Designing a minibinder for a Pseudomonas Rap1a domain

A protein surface that mixes oily side chains with polar and charged ones poses an awkward problem. A binder has to cover the oily parts snugly, while any polar group it buries needs a partner to replace the water it loses. The target here, a Rap1a immunity protein domain-containing protein from Pseudomonas, offers such a surface.

Target sequence: MKEWIGAVALVGMLVSGNAMAVDGNDLLGWCKSALRTTDGTDRGNPTFGTGYCIATVTSVMDIVYGLGDELPLKYRASPPSGGIPYGQGMRIVVKYLEDNPKNLNHEGTVLTMAALRAAYPCTK

Starting binder, a helical design of 93 residues: GSRRRERIAARLLRSFFFHLFSLLFALLRKRRKRDDAVAAVAAQAEAAAKAAEAFAKNDDDNPKSLEKELDYLLEYLWKQNKKLVKYMKESVD

The two are predicted to dock like this:
């Protein structure tokens, strides 16, 4: 289990390869903006960052939460039966990023996966 | 089995296409070179479909082989996505 967490983080950093990719700093700001838009607090036109956050969080949720036991254990999460709303997933990601500032320099999709798995870990 | 691989491949393709098209729509509202963005998404979608098909066609039932191939497939798909995201981020700014 510890090896799996380390392997995921290492692979994700190797895939991103440099500072030009979206990192956790970008993702945090964009997902906070996205939540304000979906909550109706921000009535302006959606920005690129809002679109990026929604697309990234929903896509990773579809993979990590949607495939369940069909995924190898290193990618697996154990969410409540029936899944969770996409907005809840976005809040999970924001909370994770806020609680883990030391990780914000990592790539955004890796951080999204880490956040979603950390919220509902499997013990197998 | 090959049914497990097919379900994984189908879900990954669906999620990756949703991600690509969502990013494309965000870009098209503000970019003059819409034909280039559409062509880039089409090329990435074709590459993703071919990679997922190769993954699904393999009937090796070794769990470690499946995990290794899934690692590669995910890395490949997100590498292609990062190029498009970088292009879009630079174009919006």
């Amino acid at each position: 289990m510890k090896e799996w967490i380390g392997a995921v983080a290492l692979v994700g950093m190797l895939v991103s390869g440099n500072a030009m990719a979206v990192d956790g700093n970008d993702l945090l700001g964009w997902c906070k903006s996205a939540l304000r838009t979906t909550d109706g607090t921000d009535r302006g036109n959606p920005t690129f960052g809002t679109g990026y956050c929604i697309a990234t969080v929903t896509s990773v949720m579809d993979i990590v939460y949607g495939l369940g036991d069909e995924l190898p254990l290193k990618y697996r999460a154990s969410p409540p039966s029936g899944g969770i709303p996409y907005g809840q997933g976005m809040r999970i990601v924001v909370k994770y990023l806020e609680d883990n500032p030391k990780n914000l320099n990592h790539e955004g999709t890796v951080l999204t996966m880490a956040a979603l798995r950390a919220a509902y870990p499997c013990t197998k | 089995g090959s049914r497990r691989r097919e379900r994984i491949a189908a879900r990954l393709l669906r999620s990756f296409f949703f991600h690509l098209f969502s990013l494309l729509f965000a870009l098209l509202r503000k970019r003059r070179k819409r034909d280039d963005a559409v062509a880039a998404v089409a090329a990435q979608a074709e590459a993703a479909a071919k990679a997922a098909e190769a993954f699904a066609k393999n009937d090796d039932d070794n769990p470690k082989s499946l995990e290794k191939e899934l690692d590669y497939l995910l890395e490949y798909l997100w590498k292609q996505n990062k190029k498009l995201v970088k292009y879009m981020k630079e174009s919006v700014d």

All structures and outcomes here are computed rather than measured, with each change judged by how favorably a model rates the predicted interface. Every variant is made from, and compared with, the working design, meaning the best one so far. Substitutions are always in the binder.

What does Trp78Met do? The starting design has no reliable placement on the target, so this third-helix tryptophan has no contacts to describe.

Prediction: The effect is negative, and Trp78 stays. The variant cannot be placed reliably either, so contacts offer no explanation.

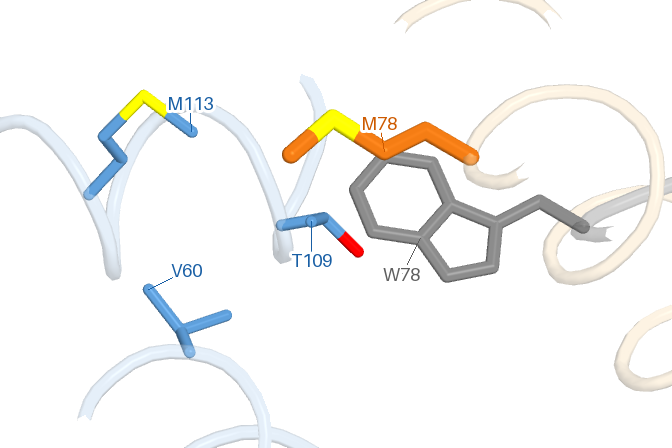
Trp78Met with target Val60, Thr109 and Met113; close-ups show the old side chain in gray, the new one in orange and target residues in blue. These views use one predicted model apiece and draw its polar contacts as dashes; the text goes by what most predictions agree on, which may be fewer bonds.

How does Glu67Ile + Glu75Asn fare? It removes two negative charges from the third helix, neither with an established partner.

Prediction: The pair is expected to hurt, and both glutamates remain. The binding arrangement is still uncertain, and so is the cause.

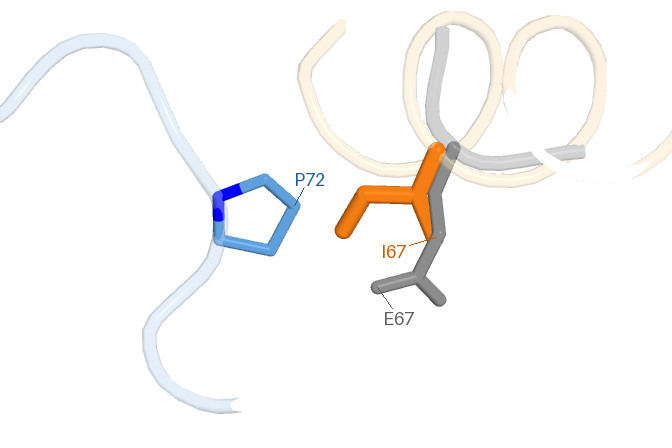
Glu67Ile with target Pro72, the old binder overlaid on the new pose.

What about Val85Thr, which trades a methyl group for a hydroxyl? This third-helix valine likewise has no defined contacts.

Prediction: The effect is positive, and this becomes the working design. The binder now takes a definite position, with Thr85 against target Tyr52. A similarly shaped but more polar side chain may suit a partly exposed spot beside that ring.

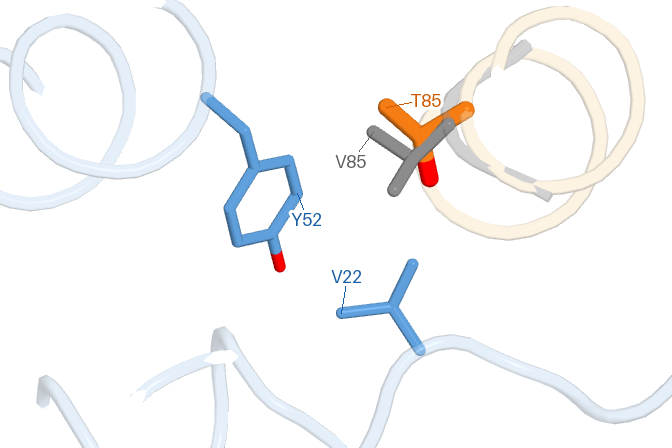
Val85Thr with target Val22 and Tyr52, the old binder overlaid on the new pose.

What follows from Arg11Tyr + Leu74Met? In the first helix, Arg11 hydrogen-bonds to the backbone of target Asp62 and lies against target Gly66 and Leu67. Leu74 touches target Tyr75.

Prediction: Computed affinity is lower, and the placement becomes uncertain again. Tyrosine may be unable to reproduce arginine's flexible reach, though either substitution could be responsible. Neither is kept.

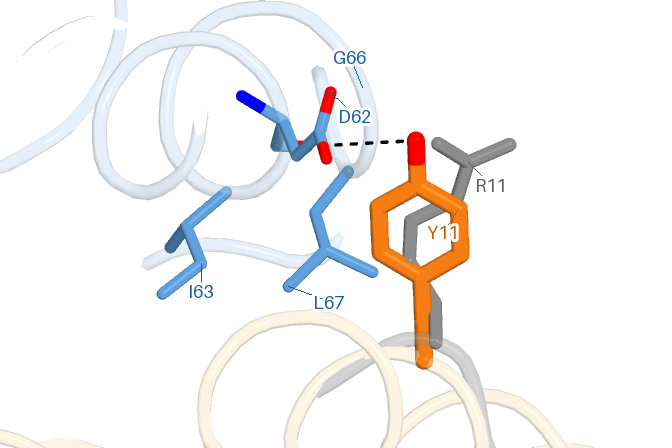
Arg11Tyr with target Asp62, Ile63, Gly66 and Leu67.

How does the binder respond to Leu23Ile + Glu75Ala? Leu23, in the first helix, rests on target Phe48, Tyr52 and Ala55, while Glu75 forms a salt bridge with target Lys74.

Prediction: The effect is strongly negative, leaving no dependable arrangement. Alanine cannot form the salt bridge, and isoleucine, which branches next to the backbone, may fit poorly. The pair is dropped.

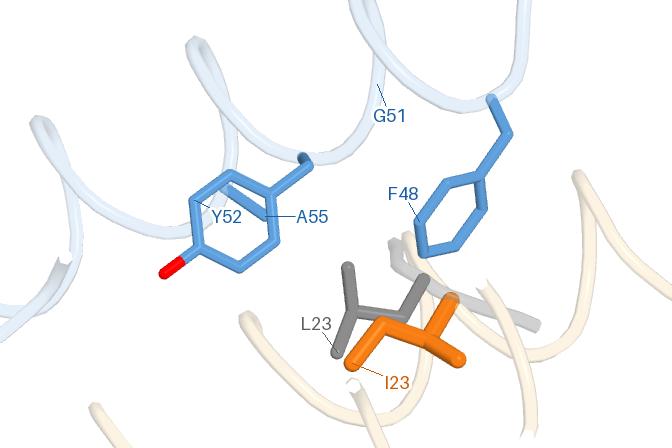
Leu23Ile overlaid on the earlier pose, with target Phe48, Tyr52 and Ala55.

What happens with Ser15Ala + His19Asn, midway along the first helix? Ser15 touches target Ile63 and makes a backbone hydrogen bond to target Ser59. His19 contacts target Ala55, Thr56 and Ser59, hydrogen-bonding to the threonine.

Prediction: The pair is expected to help, and both join the working design. Ala15 sits against target Ser59 and Ile63, and Asn19 hydrogen-bonds to target Ser59 and the backbone of target Ala55. Elsewhere, Phe18 reaches target Thr58 and Glu75 gains a hydrogen bond to target Tyr75. Compact side chains plausibly let the helices nest better.

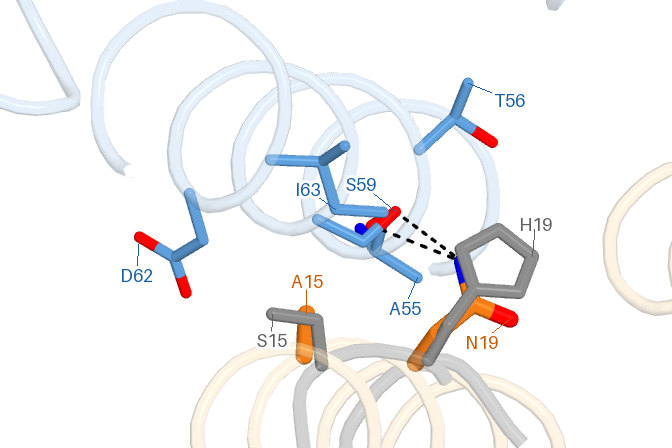
Ser15Ala + His19Asn with target Ala55, Thr56, Ser59 and Ile63.

Where does Arg7Leu + Phe16Leu lead? Both are in the first helix, where Arg7 forms a salt bridge with target Glu70 and Phe16 leans on target Ile63.

Prediction: Modelled affinity is much lower, with no settled position, so both originals stay. The lost charge pair, the lost ring or both could account for it.

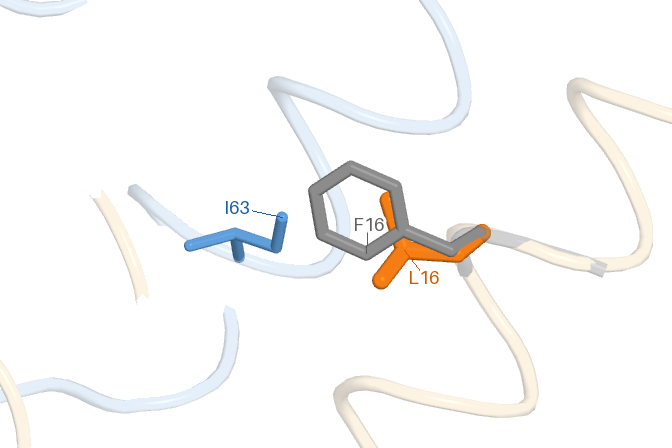
Phe16Leu overlaid on the earlier pose, with target Ile63.

What of Leu23Thr + Leu70Val? Leu23 covers target Phe48, Tyr52 and Ala55, and Leu70, in the third helix, meets the target's loop at Leu71 and Pro72.

Prediction: This is expected to hurt badly and is discarded. The complex is no longer well defined, perhaps because the shorter side chains fall short of surfaces the leucines reach.

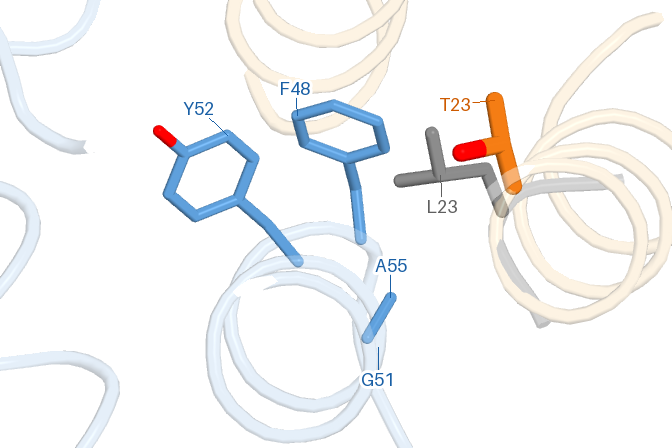
Leu23Thr overlaid on the earlier pose, with target Phe48, Tyr52 and Ala55.

How about Leu70Trp + Glu90Asp? Leu70 touches target Leu71 and Pro72, whereas Glu90, near the binder's end, has no consistent partner at this stage.

Prediction: A large negative effect follows, the placement is unreliable, and the working design stands. Tryptophan may crowd the target's loop, although aspartate could also weaken the binder's helix.

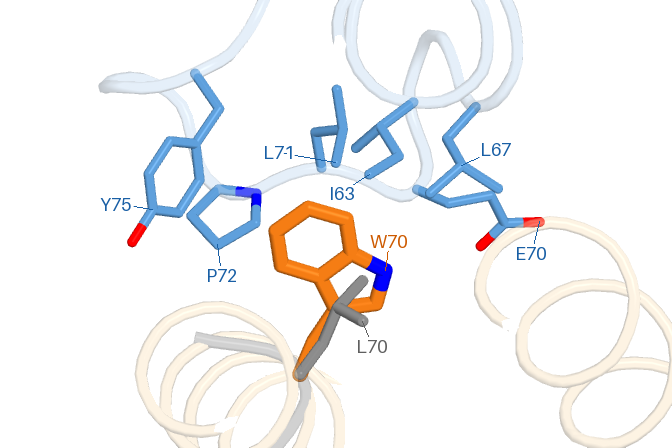
Leu70Trp overlaid on the earlier pose, with target Leu67, Leu71, Pro72 and Tyr75.

What does Trp78Met + Thr85Val bring? Trp78 now spans target Ile63, Tyr75, Thr109 and Met113, and Thr85 lies beside target Tyr52.

Prediction: Expected affinity is far lower, with no clear binding position, and neither change is kept. The variant undoes the earlier gain at position 85 and removes a broad ring, so both probably contribute.

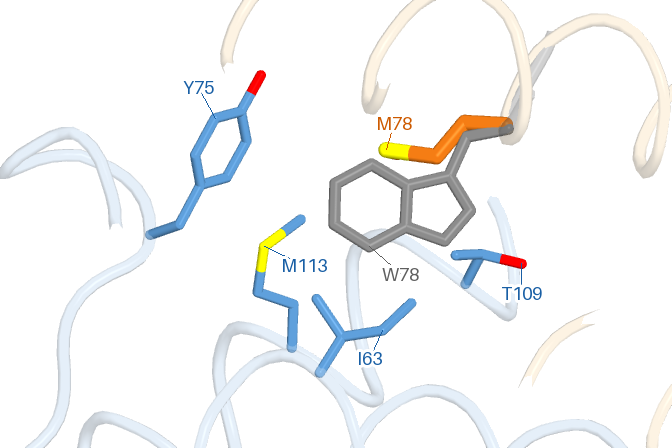
Trp78Met overlaid on the earlier pose, with target Ile63, Tyr75, Thr109 and Met113.

And Glu67Ser + Leu70Phe? Both original residues touch target Pro72, and Leu70 also meets target Leu71.

Prediction: The pair is expected to hurt greatly, leaves the placement unresolved and is set aside. Smaller and larger replacements for Leu70 have now fared poorly, suggesting a close fit, though each came with another substitution.

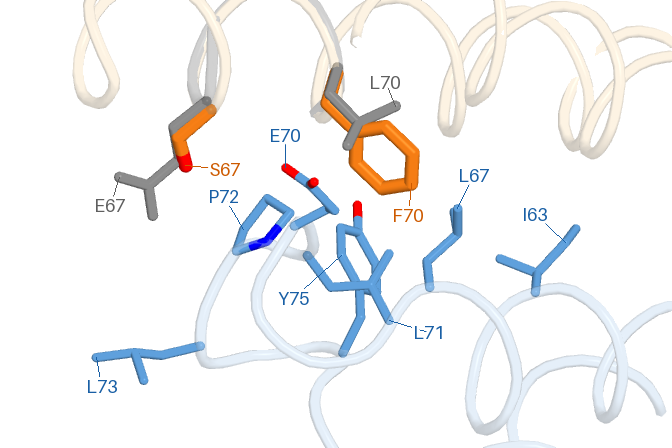
Glu67Ser + Leu70Phe overlaid on the earlier pose, with target Leu71, Pro72 and Tyr75.

What comes of Arg4Ala + Arg29His, at opposite ends of the first helix? Arg4 forms a salt bridge with target Glu70, and Arg29 touches target Pro46.

Prediction: The effect is sharply negative, with no trustworthy complex, so both arginines stay. Losing a positive charge near target Glu70 is a plausible cause, shared with the variant containing Arg7Leu.

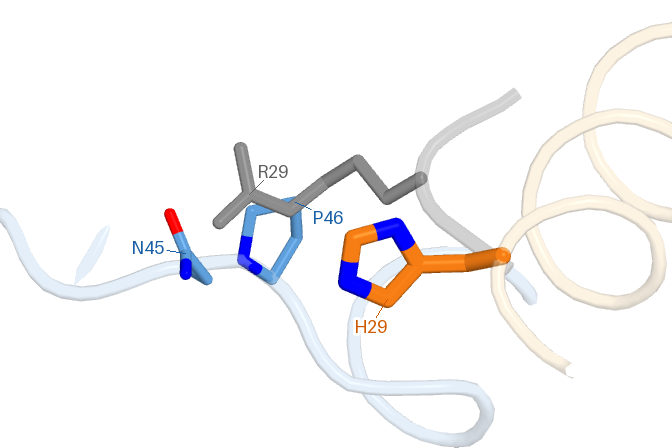
Arg29His with target Asn45 and Pro46.

How does Ser22Ala + Lys89Asp turn out? Ser22 touches target Ala55. Lys89, late in the third helix, lies on target Trp30 and forms a salt bridge with target Asp26.

Prediction: Computed affinity is much lower, the binder has no firm placement, and the pair is rejected. Aspartate would face another negative charge, making repulsion a likely contributor.

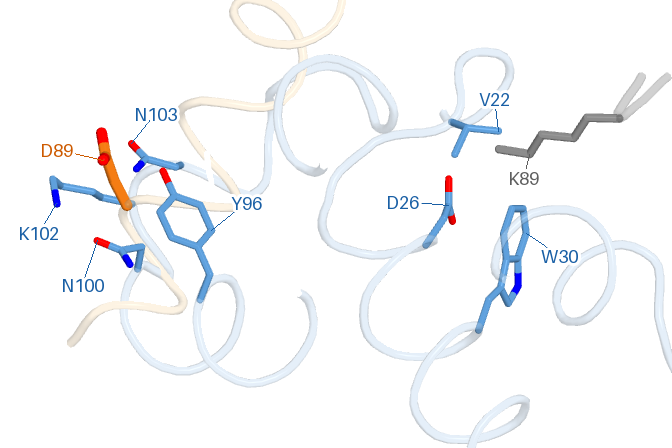
Lys89Asp overlaid on the earlier pose, with target Val22, Asp26 and Trp30.

What is the effect of Leu23Lys + Lys30Glu? Leu23 contacts target Phe48, Tyr52 and Ala55, while Lys30, two turns along, makes no lasting contact.

Prediction: The effect is strongly positive, and both enter the working design. Lys23 lies along target Tyr52 and Ala55, Glu30 meets target Thr47 and Phe48, and Leu27 also reaches that phenylalanine. Trp78 trades target Tyr75 for Val60, Lys89 gains target Val22 but loses its salt bridge, and Asn19 loses its bond to the target's backbone.

Lysine's unbranched stem may preserve packing that isoleucine and threonine cannot, while glutamate may seat the helix end against the target's loop. Their contributions cannot be separated.

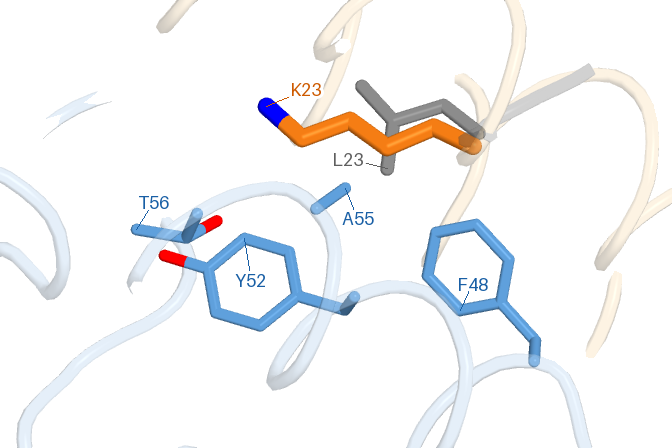
Leu23Lys with target Phe48, Tyr52 and Ala55, the old binder overlaid on the new pose.

What does Ser22Ile + Lys64Glu do? Ser22 sits against target Ala55, and Lys64, in the third helix, has no regular partner.

Prediction: Modelled affinity is higher, and both are carried forward. Ile22 covers target Gly51 as well as Ala55, while Glu64 stays unengaged. Asn19 regains its backbone bond, Trp78 returns from target Val60 to Tyr75, and Phe18 leaves target Thr58. Isoleucine probably fills the shallow space over the small target residues, though an indirect effect of Glu64 is possible.

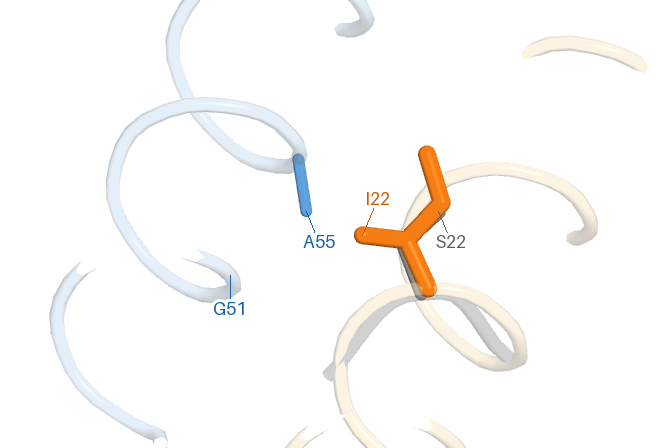
Ser22Ile with target Gly51 and Ala55.

How does Arg11Ile + Trp78Met compare? Arg11 rests on target Gly66 and Leu67, and Trp78 on target Ile63, Tyr75, Thr109 and Met113.

Prediction: The pair is expected to hurt and is not adopted. Ile11 keeps arginine's neighbors, but Met78 retains only target Tyr75. Phe16 also loses target Ile63, although Thr85 gains target Val22 and Lys89 recovers its salt bridge. The missing ring is the likelier cause, consistent with the earlier Trp78Met variants.

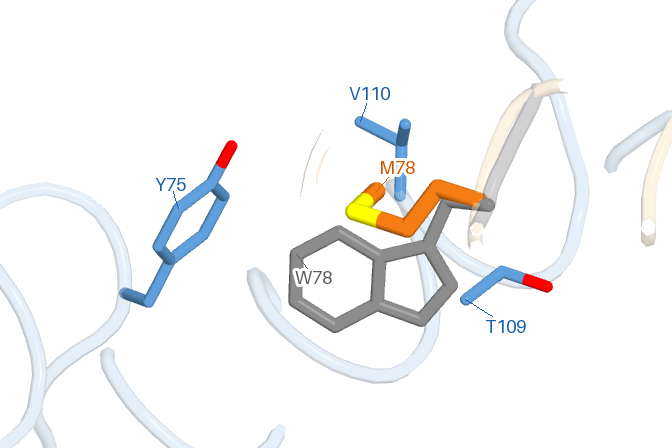
Trp78Met with target Tyr75, Thr109 and Val110, the old binder overlaid on the new pose.

What about Phe17Lys + Lys82Ala? Phe17 has no persistent target contact, and Lys82, in the third helix, touches target Glu107.

Prediction: Expected affinity is essentially unchanged, so the working design stays. Ala82 still touches target Glu107, and Ala15 loses contact with target Ser59. Neither replaced side chain seems critical, unless opposing effects cancel.

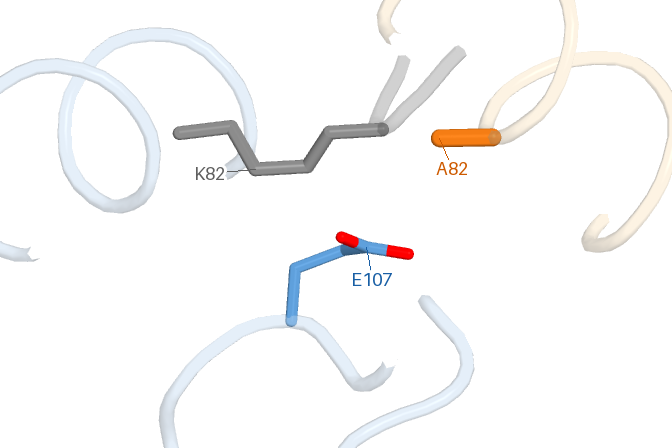
Lys82Ala with target Glu107.

What happens with Ala15Lys + Glu30Gln? Ala15 sits against target Ser59 and Ile63. Glu30 touches target Thr47 and Phe48, and by now hydrogen-bonds to the latter's backbone.

Prediction: The effect is heavily negative, no reliable complex remains, and both are dropped. Lysine is probably too large for the space between the helices, and neutral glutamine may hold the loop less well.

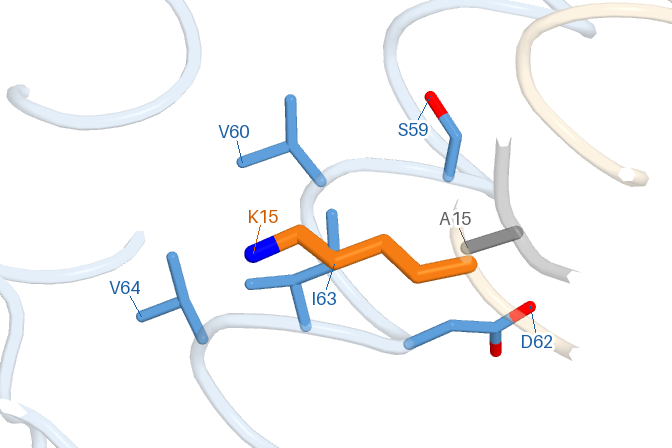
Ala15Lys overlaid on the earlier pose, with target Ser59, Asp62 and Ile63.

The best design overall carries Ser15Ala + His19Asn + Ser22Ile + Leu23Lys + Lys30Glu + Lys64Glu + Val85Thr. Its predicted affinity is far higher than the starting design's, and its modelled interface is well defined.

Final sequence: GSRRRERIAARLLRAFFFNLFIKLFALLRERRKRDDAVAAVAAQAEAAAKAAEAFAKNDDDNPESLEKELDYLLEYLWKQNKKLTKYMKESVD

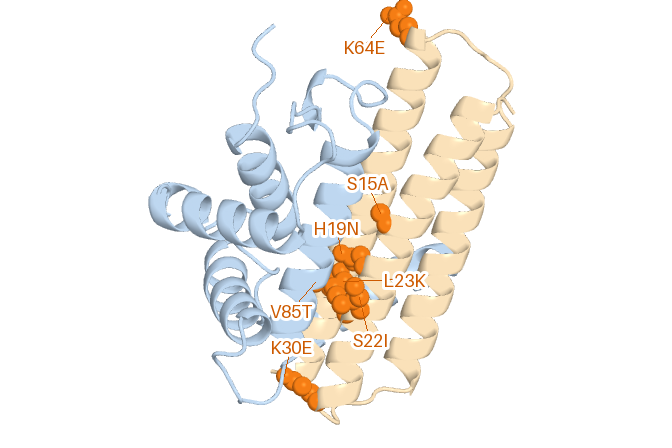
The whole final complex, with the target in pale blue, the binder in pale orange and side chains that differ from the start as orange spheres.

The predictions favor a binder whose first helix follows the target from its Glu70 to its Phe48. Arg4 and Arg7 supply positive charge for that glutamate, and Leu12 and Phe16 cover target Ile63. The middle of the helix suits a small residue at 15, a compact hydrogen-bonding one at 19 and a hydrophobic one at 22. Beyond these, Lys23 and Glu30 are favored together, against target Tyr52 and the target's Thr47 and Phe48 respectively.

On the third helix, the predictions favor leucine at 70 against the target's loop, acidic residues at 71 and 75 beside target Lys74, a broad tryptophan ring at 78 and threonine at 85. Only the last two preferences rest on single substitutions. With the caution due to paired changes, the predictions argue against bulk at 15, isoleucine or threonine at 23, resizing Leu70, an acid at 89, and removing the charges that face target Glu70 and Lys74.